# Mutational analysis of a minibinder against a Cthe-2314-like HEPN domain

The target is a Cthe-2314-like HEPN domain-containing protein from Pseudomonadota.

Target sequence: MRKPAPGRPALPIHPDFDALAAVAARGSSERRLAFMNLIGDLNLVWSNNESLFIYVLMLLLRTDEKAAAIVFSTLNTTRARLDLVQRLAKVAVADKRVRGELSEIVDRFSAATRLRNDLSHATFVLDGNGEITHTQHMKVEESRGNLRFGVRRAVDDARLEEIAQTIRDLYVLNRRIWDLMPRLEEAASISGK

Starting minibinder sequence: KKLHEIFKILFDAFDQMKKEGLSNEEIKKILKKLLEENGGTSPFAKFMFENMFSMEVLGFLSQ

Here is the predicted structure of the unmutated complex.
């Protein structure tokens, strides 16, 4: 019995599960799945790289991993964590080449962080087939004296490739950070007398 | 053995196993054994290992 009384809101009609299953079965969601997988991979590799700065702090502070992890987690933003790394390097690492390589790594990681943050703060616009067509940001833009909300960007092949390339760049950066560790340890030990 | 020394060993082994065409499951199993054999048994070492060599990460590297 699905006749509500006049003047009352009707209960929601249950979804058409056959239509939903048909959408899921068509592969119309293949771009959505690819995009979501790329976002997942980006967050995974980004988080892996950020966590390596715990070990960097351990070396720069000449402390153990527990203390370094507490320092790292006490700072609430990636920017603050990276700023601390740069400041510690200036006092703990006299070798300009090692400091310069660390600074370049931090700069490249900061660039990847901006892309990741853009995607993390976006909502996703779907078409009737379940494909992602745009990301939408609830940000204020000033244009011609007016404020705008909900800036949209297309999710096209070029944007998918930009995300994929950033993920590859983060894998390369991860290896660079690990390769720097012995040189950073040596330079910090000499300077930290 | 320090953690970065252990991970140097793991990266060299990883690169070789990729050249030889081992499956991701085989690669992770061998790398985990290498980690343990080289003294990487602390919770922090295991955390960093999963960061680099989880099945999710290995799956992406195979693409």
């Amino acid at each position: 019995m699905r006749k509500p009384a006049p003047g009352r809101p009707a209960l929601p009609i249950h979804p058409d599960f056959d239509a939903l299953a048909a959408v899921a079965a068509r592969g119309s969601s293949e771009r959505r799945l690819a995009f979501m997988n790329l976002i997942g991979d980006l967050n995974l590799v980004w988080s892996n790289n950020e966590s390596l700065f715990i070990y960097v702090l351990m070396l720069l502070l000449r402390t153990d991993e527990k203390a370094a992890a507490i320092v790292f987690s006490t700072l609430n933003t990636t920017r603050a964590r990276l700023d601390l790394v740069q400041r510690l390097a200036k006092v703990a690492v006299a070798d300009k080449r090692v400091r310069g390589e660390l600074s370049e790594i931090v700069d490249r990681f900061s660039a990847a962080t901006r892309l990741r943050n853009d995607l993390s703060h976006a909502t996703f616009v779907l078409d009737g087939n379940g494909e992602i067509t745009h990301t939408q940001h609830m940000k204020v833009e000033e244009s011609r004296g007016n404020l705008r909300f909900g800036v949209r960007r297309a999710v096209d092949d070029a944007r998918l490739e930009e995300i994929a390339q950033t993920i590859r760049d983060l894998y390369v950066l991860n290896r660079r950070i690990w390769d720097l560790m012995p040189r950073l340890e040596e330079a910090a030990s000499i300077s930290g007398k | 053995k320090k953690l970065h020394e252990i991970f140097k060993i793991l990266f060299d082994a990883f690169d070789q196993m990729k050249k030889e065409g081992l499956s991701n499951e085989e690669i992770k199993k061998i790398l985990k054994k290498l980690l343990e054999e080289n003294g990487g048994t602390s919770p922090f070492a295991k955390f960093m290992f999963e960061n680099m060599f989880s099945m999710e990460v290995l799956g992406f590297l195979s693409q």

All structures here are computed, and the effect of each mutation is inferred from those models rather than measured.

## The end of helix 3 and target Y171

Step 1 introduces Q16E, K32L, F60Y and L61D into the starting design, and the set is predicted to be tolerated. Binder F60 lies against target D41, I167 and Y171, and binder L61 against Y171, but neither more polar replacement keeps a steady contact. Positions 16 and 32 stay clear of the target. The binder shifts and brings its M55 onto target V45 and N48, which may offset the losses. The starting design remains the baseline.

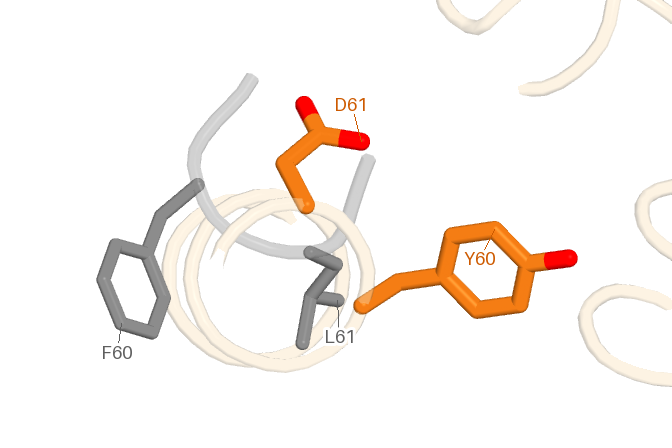
F60Y and L61D, with the old binder superposed on the new pose and old side chains in gray, new ones in orange and no target residue (otherwise blue) near enough to draw. In every panel, a dashed line is a polar contact in that particular model; the description keeps to bonds found in a majority of the models.

Step 2 combines D15K, T41D, M52W and F60Y, which together are predicted to destabilize the complex. In helix 1, D15K removes a salt bridge with target R175. Binder position 52 trades target N174 for W178, Y60 again loses its contacts as the pose shifts, and loop position 41 makes none. Since F60Y also appears in the tolerated set, the lost charge pair and the bulky tryptophan are likelier causes. The baseline is unchanged.

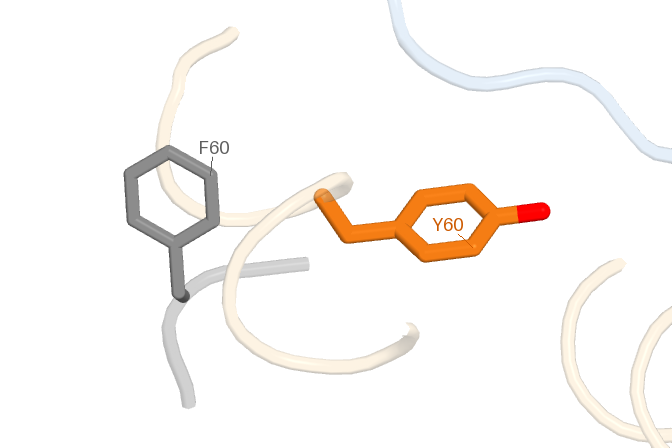
F60Y, with the old binder superposed on the new pose and no target residue close enough to draw.

## The surface around target W178

In step 3, F7I, K8Q, G59A and L61E are predicted to be advantageous. Binder I7 preserves the phenylalanine's contact with target W178. Where K8 has no steady partner, Q8 hydrogen-bonds to the backbone of target W178 and to D179. In helix 3, A59 gains a contact with target Y171 while E61 gives one up, and the pose again moves binder M55 onto target V45 and N48. A similar shift brings no net gain in step 1, so the new hydrogen bonds and the alanine are plausible contributors, though neither is tested alone. This variant becomes the baseline.

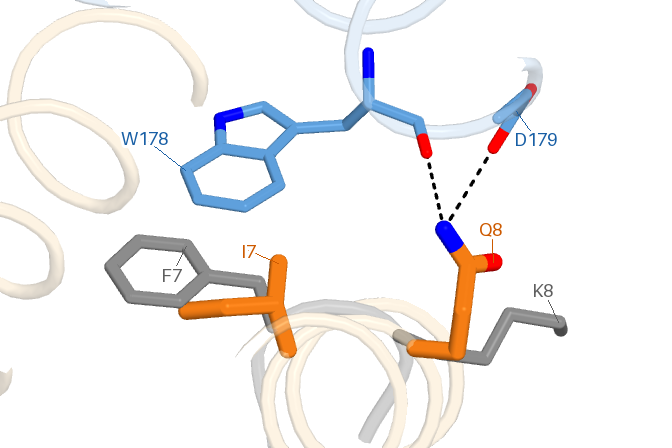
K8Q and F7I beside target W178 and D179.

Step 4, M52E alone, is predicted to be severely damaging. Binder M52 only grazes target W178, yet with glutamate the model cannot place the binder reliably. So light a contact hardly explains the result. One possibility is that a carboxylate is costly in this largely nonpolar setting, where it would have to shed water. Methionine is retained.

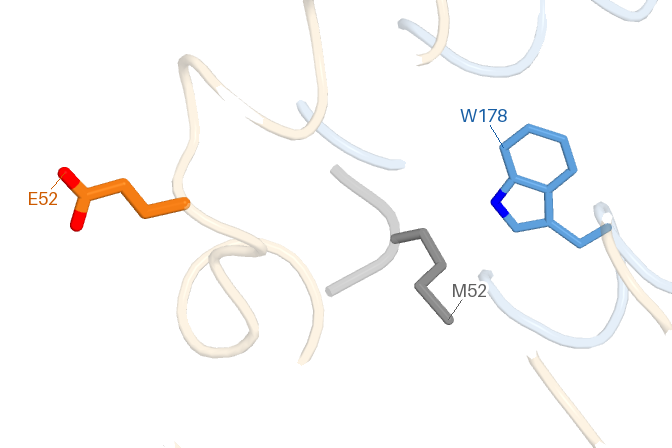
M52E near target W178, with the variant superposed on the earlier design's pose.

Step 5 makes the single mutation F11L and is predicted to stabilize the complex. Binder F11 rests on target R175 and W178, whereas the smaller leucine touches only R175 in this model. Elsewhere, binder H4 gains a hydrogen bond to target Y55 and binder F44 reaches target M58, while H4 leaves W178 and Q8 loses its bond to D179. Removing the ring may let the helices settle more comfortably on the target. L11 joins the baseline.

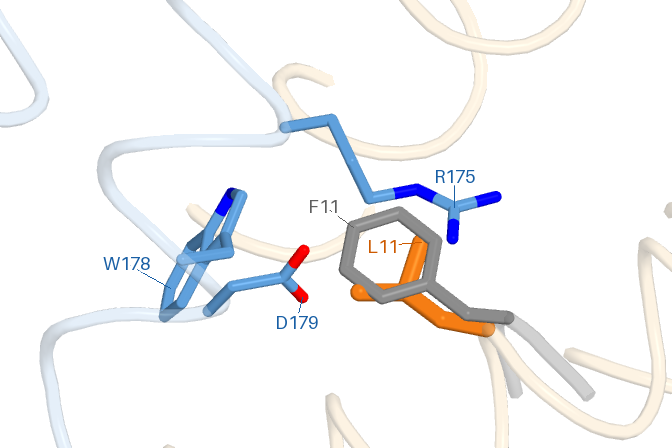
F11L with target R175, W178 and D179.

Step 6 tests S54T, which is predicted to be tolerated. Serine and threonine both just brush target N48, so the added methyl group seems to matter little, although binder N51 loses a hydrogen bond to target N174. The mutation is not adopted at this step.

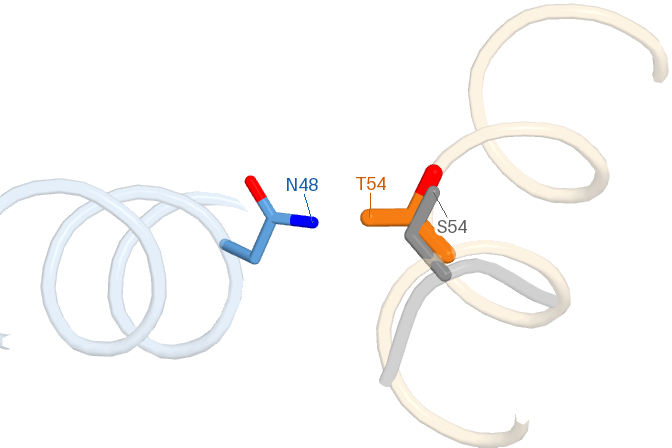
S54T next to target N48.

For step 7, the combination of K19A, F47K, E50D and S54T is predicted to be advantageous. The contacts do not explain why. Binder F47 touches target S51 and K47 does not, positions 19 and 50 have no steady partner before or after, and T54 still only skims target N48. Because S54T is neutral alone, the gain probably involves the other mutations. All four enter the baseline.

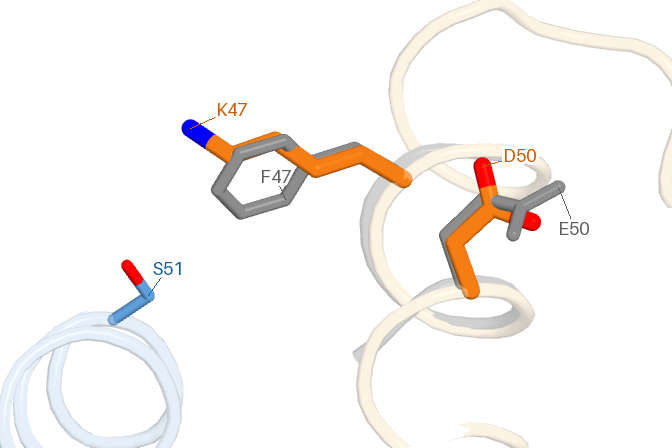
F47K and E50D near target S51.

## Helices 1 and 3 across the target face

Step 8 brings together L3R, Q8H, T54V and M55A and is predicted to destabilize the complex severely. No reliable pose emerges, so only the baseline contacts can guide interpretation. Binder M55 spans target V45, N48, Y171 and N174, a reach that alanine cannot match. L3R puts a charge where leucine meets target Y55, Q8H replaces the amide bonded to the target W178 backbone, and T54V alters a marginal contact. The blame cannot be divided among them, and the baseline stands.

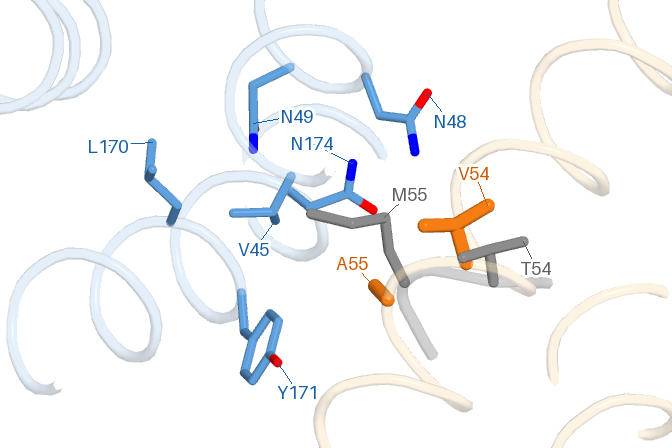
M55A and T54V with target V45, N48, N49, L170, Y171 and N174.

In step 9, K2E, Q8S, F44L and E56D are predicted to be highly damaging, again leaving the binder's position uncertain. K2E turns the salt-bridge partner of target E185 into a like charge. The other mutations shorten binder side chains that reach the target: Q8 to W178 and P182, F44 to Y55, M58 and E65, and E56 to R175, with which it forms a salt bridge. Repulsion and lost reach could both contribute. None is carried forward.

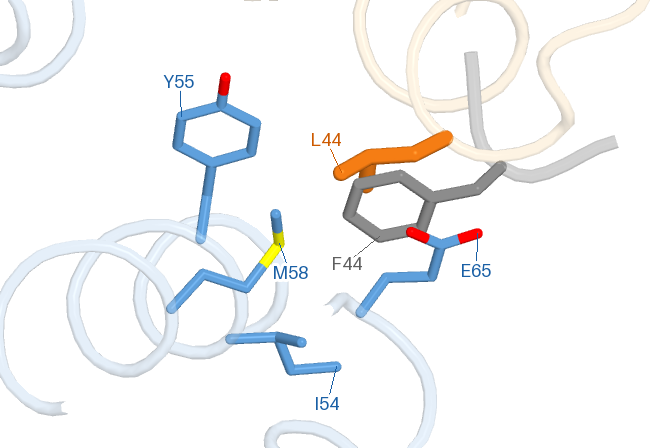
F44L with target I54, Y55, M58 and E65, the variant superposed on the earlier design's pose.

A large destabilization is predicted for step 10, which comprises K2Y, L3Y, M48R and A59Q and yields no dependable pose. Tyrosine cannot supply the charge that binder K2 offers target E185, and M48R places a long cation where methionine lies against target W178. The larger side chains at binder positions 3 and 59 may also crowd target Y55 and Y171, respectively. The baseline is kept.

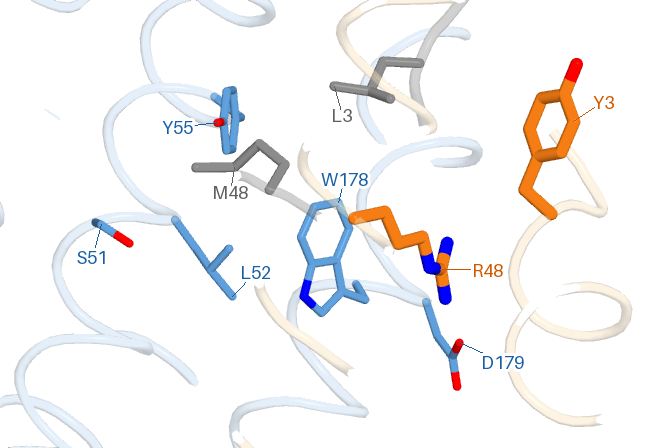
M48R and L3Y among target S51, L52, Y55, W178 and D179.

Step 11, with K2N, F44I, M48N and M52W, is also predicted to be severely damaging, and its binding mode is unresolved. The set removes the charge facing target E185 and the ring facing target Y55 and M58. It also changes both binder methionines that touch target W178, making one short and polar and the other bulky. That may spoil the fit around the indole, but no single cause is isolated. The variant is discarded.

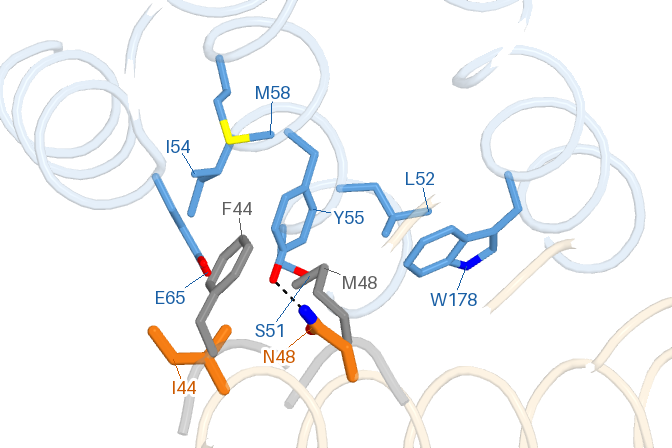
F44I and M48N with target S51, L52, I54, Y55, M58, E65 and W178.

Step 12 applies L3I, L11R, N51L and M55F and is predicted to destabilize the complex strongly. Binder L11, which in this baseline touches both target R175 and W178, gives way to an arginine that pairs with D179 but sits near the like charge of R175. Binder L51 lies against target N48, S51 and L52, yet cannot make the asparagine's hydrogen bonds to the N48 backbone and N174. Binder I3 keeps target Y55, and F55 keeps the methionine's partners while adding N49. Binder Q8 loses its backbone bond and A59 its contact with target Y171. The extra packing apparently fails to repay the polar losses, and the baseline holds.

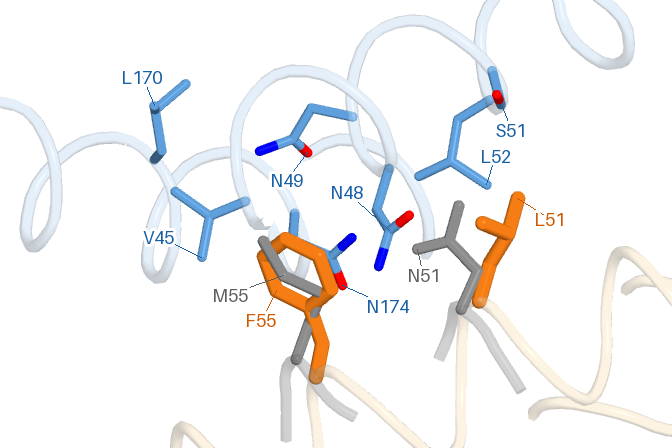
M55F and N51L against target V45, N48, N49, S51, L52, L170 and N174.

In step 13, K2R, L3G, M48E and E56M are predicted to be very damaging, with no trustworthy placement of the binder. Arginine conserves the charge facing target E185, so suspicion falls more on the other mutations. Glycine removes the side chain that meets target Y55, glutamate brings a charge toward target W178, and methionine cannot form the salt bridge to target R175. The set is not adopted.

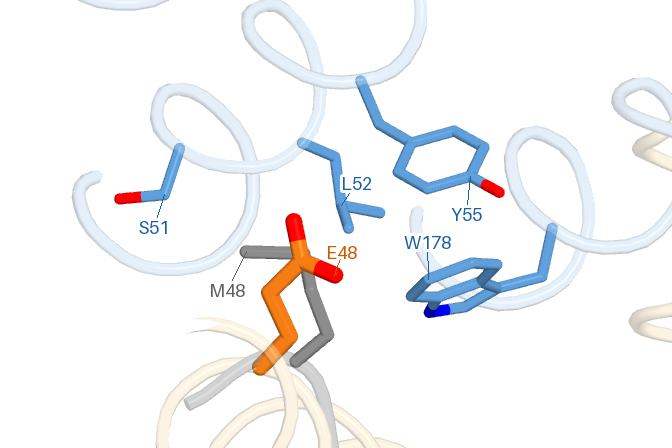
M48E with target S51, L52, Y55 and W178, the variant superposed on the earlier design's pose.

## The region around target R175

Step 14 isolates E56Y, which is predicted to destabilize the complex greatly. Binder E56 lies along target R175 and forms a salt bridge with it, whereas the tyrosine scarcely reaches it. Binder D15 also loses its bridge to R175, and a regained hydrogen bond from binder Q8 to target D179 does not compensate. This suggests that R175 is best met by a carboxylate, and since E56D belongs to a damaging set, glutamate is the only supported choice. E56 stays.

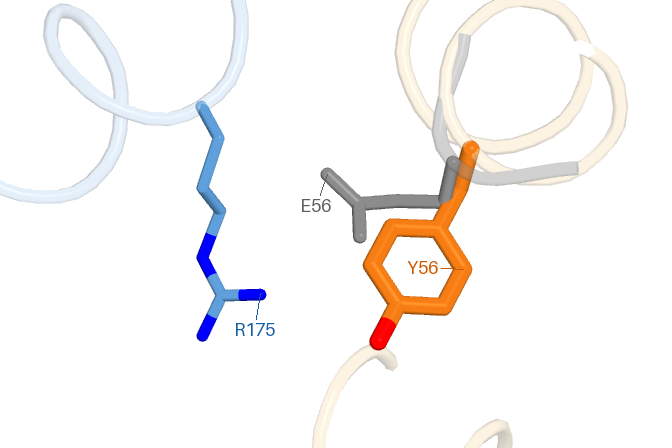
E56Y beside target R175.

Step 15 combines L11F, D15R, M48I and L58F, and the predicted damage is large. D15R replaces a salt bridge to target R175 with a like charge, and the bridge from binder E56 disappears too, along with binder N51's hydrogen bonds to target N48 and N174. Binder F11 reverses the favorable mutation of step 5, while I48 still touches target W178. Binder position 58 moves from target Y171 to D41, L44 and V45. As in step 2, a cation at position 15 accompanies a poorer prediction, which is consistent with repulsion from R175. The baseline is unchanged.

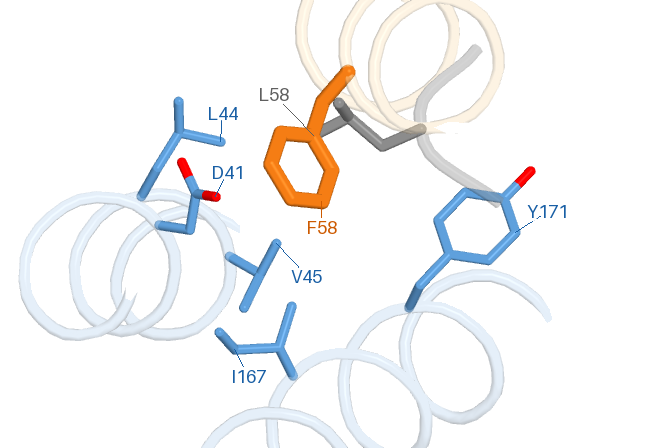
L58F with target D41, L44, V45, I167 and Y171.

Step 16 introduces L3Y, Q8L, N51D and E56N, predicted together to be severely damaging, and the model finds no convincing pose. Leucine cannot make binder Q8's hydrogen bond to the target W178 backbone. Aspartate lacks the donor group of binder N51, which bonds to target N48 and N174. E56N neutralizes a partner of target R175, and L3Y adds bulk beside target Y55. Lost polar pairing is a reasonable explanation, and the set is rejected.

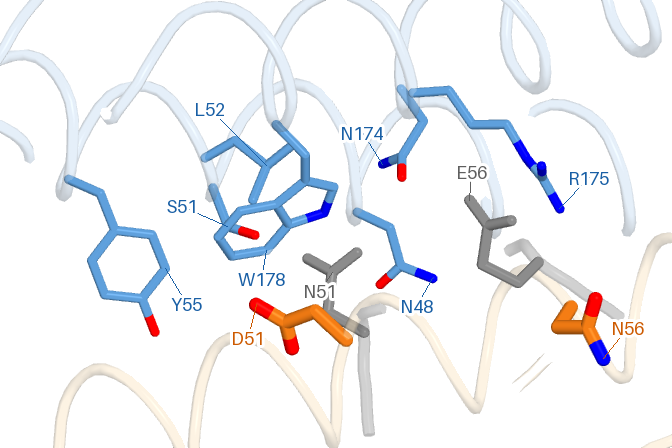
N51D and E56N with target N48, S51, L52, Y55, N174, R175 and W178.

## The interface as a whole

The best design is the baseline from step 7, carrying F7I, K8Q, F11L, K19A, F47K, E50D, S54T, G59A and L61E. Its interface is modelled with confidence, and the complex is predicted to be far more stable than the starting one.

Final sequence: KKLHEIIQILLDAFDQMKAEGLSNEEIKKILKKLLEENGGTSPFAKKMFDNMFTMEVLAFESQ

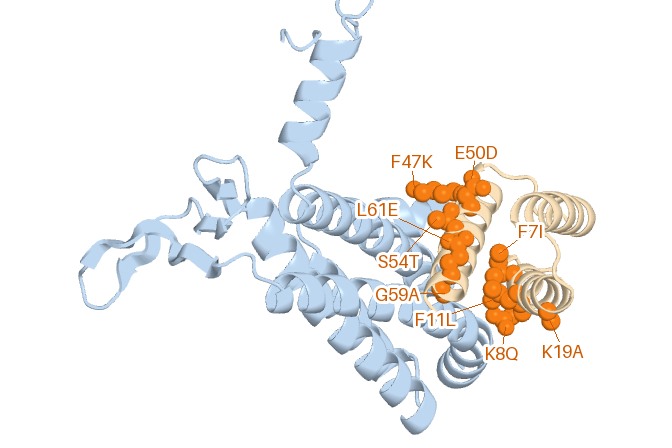
The whole final complex, with the target in pale blue, the binder in pale orange and side chains that differ from the start as orange spheres.

The predictions favor medium-sized nonpolar side chains around target W178, supplied by binder I7, L11, M48 and M52. Target Y55 is met by binder L3, H4 and F44. Binder M55 bridges target V45, N48, Y171 and N174, with L58 and the small A59 also resting on Y171.

Around this packing, the predictions favor matched polar groups: acidic binder D15 and E56 for target R175, basic K2 for target E185, and amides at Q8 and N51 for the target W178 backbone and for N48 and N174. Binder positions 47, 60 and 61 appear able to give up their contacts.

Single mutations argue most directly against glutamate at binder position 52, tyrosine at 56 and phenylalanine at 11. Combined mutations suggest, less firmly, avoiding cations beside target R175, charged or polar replacements for binder M48, truncation of L3, F44 or M55, and loss of the hydrogen-bonding amides.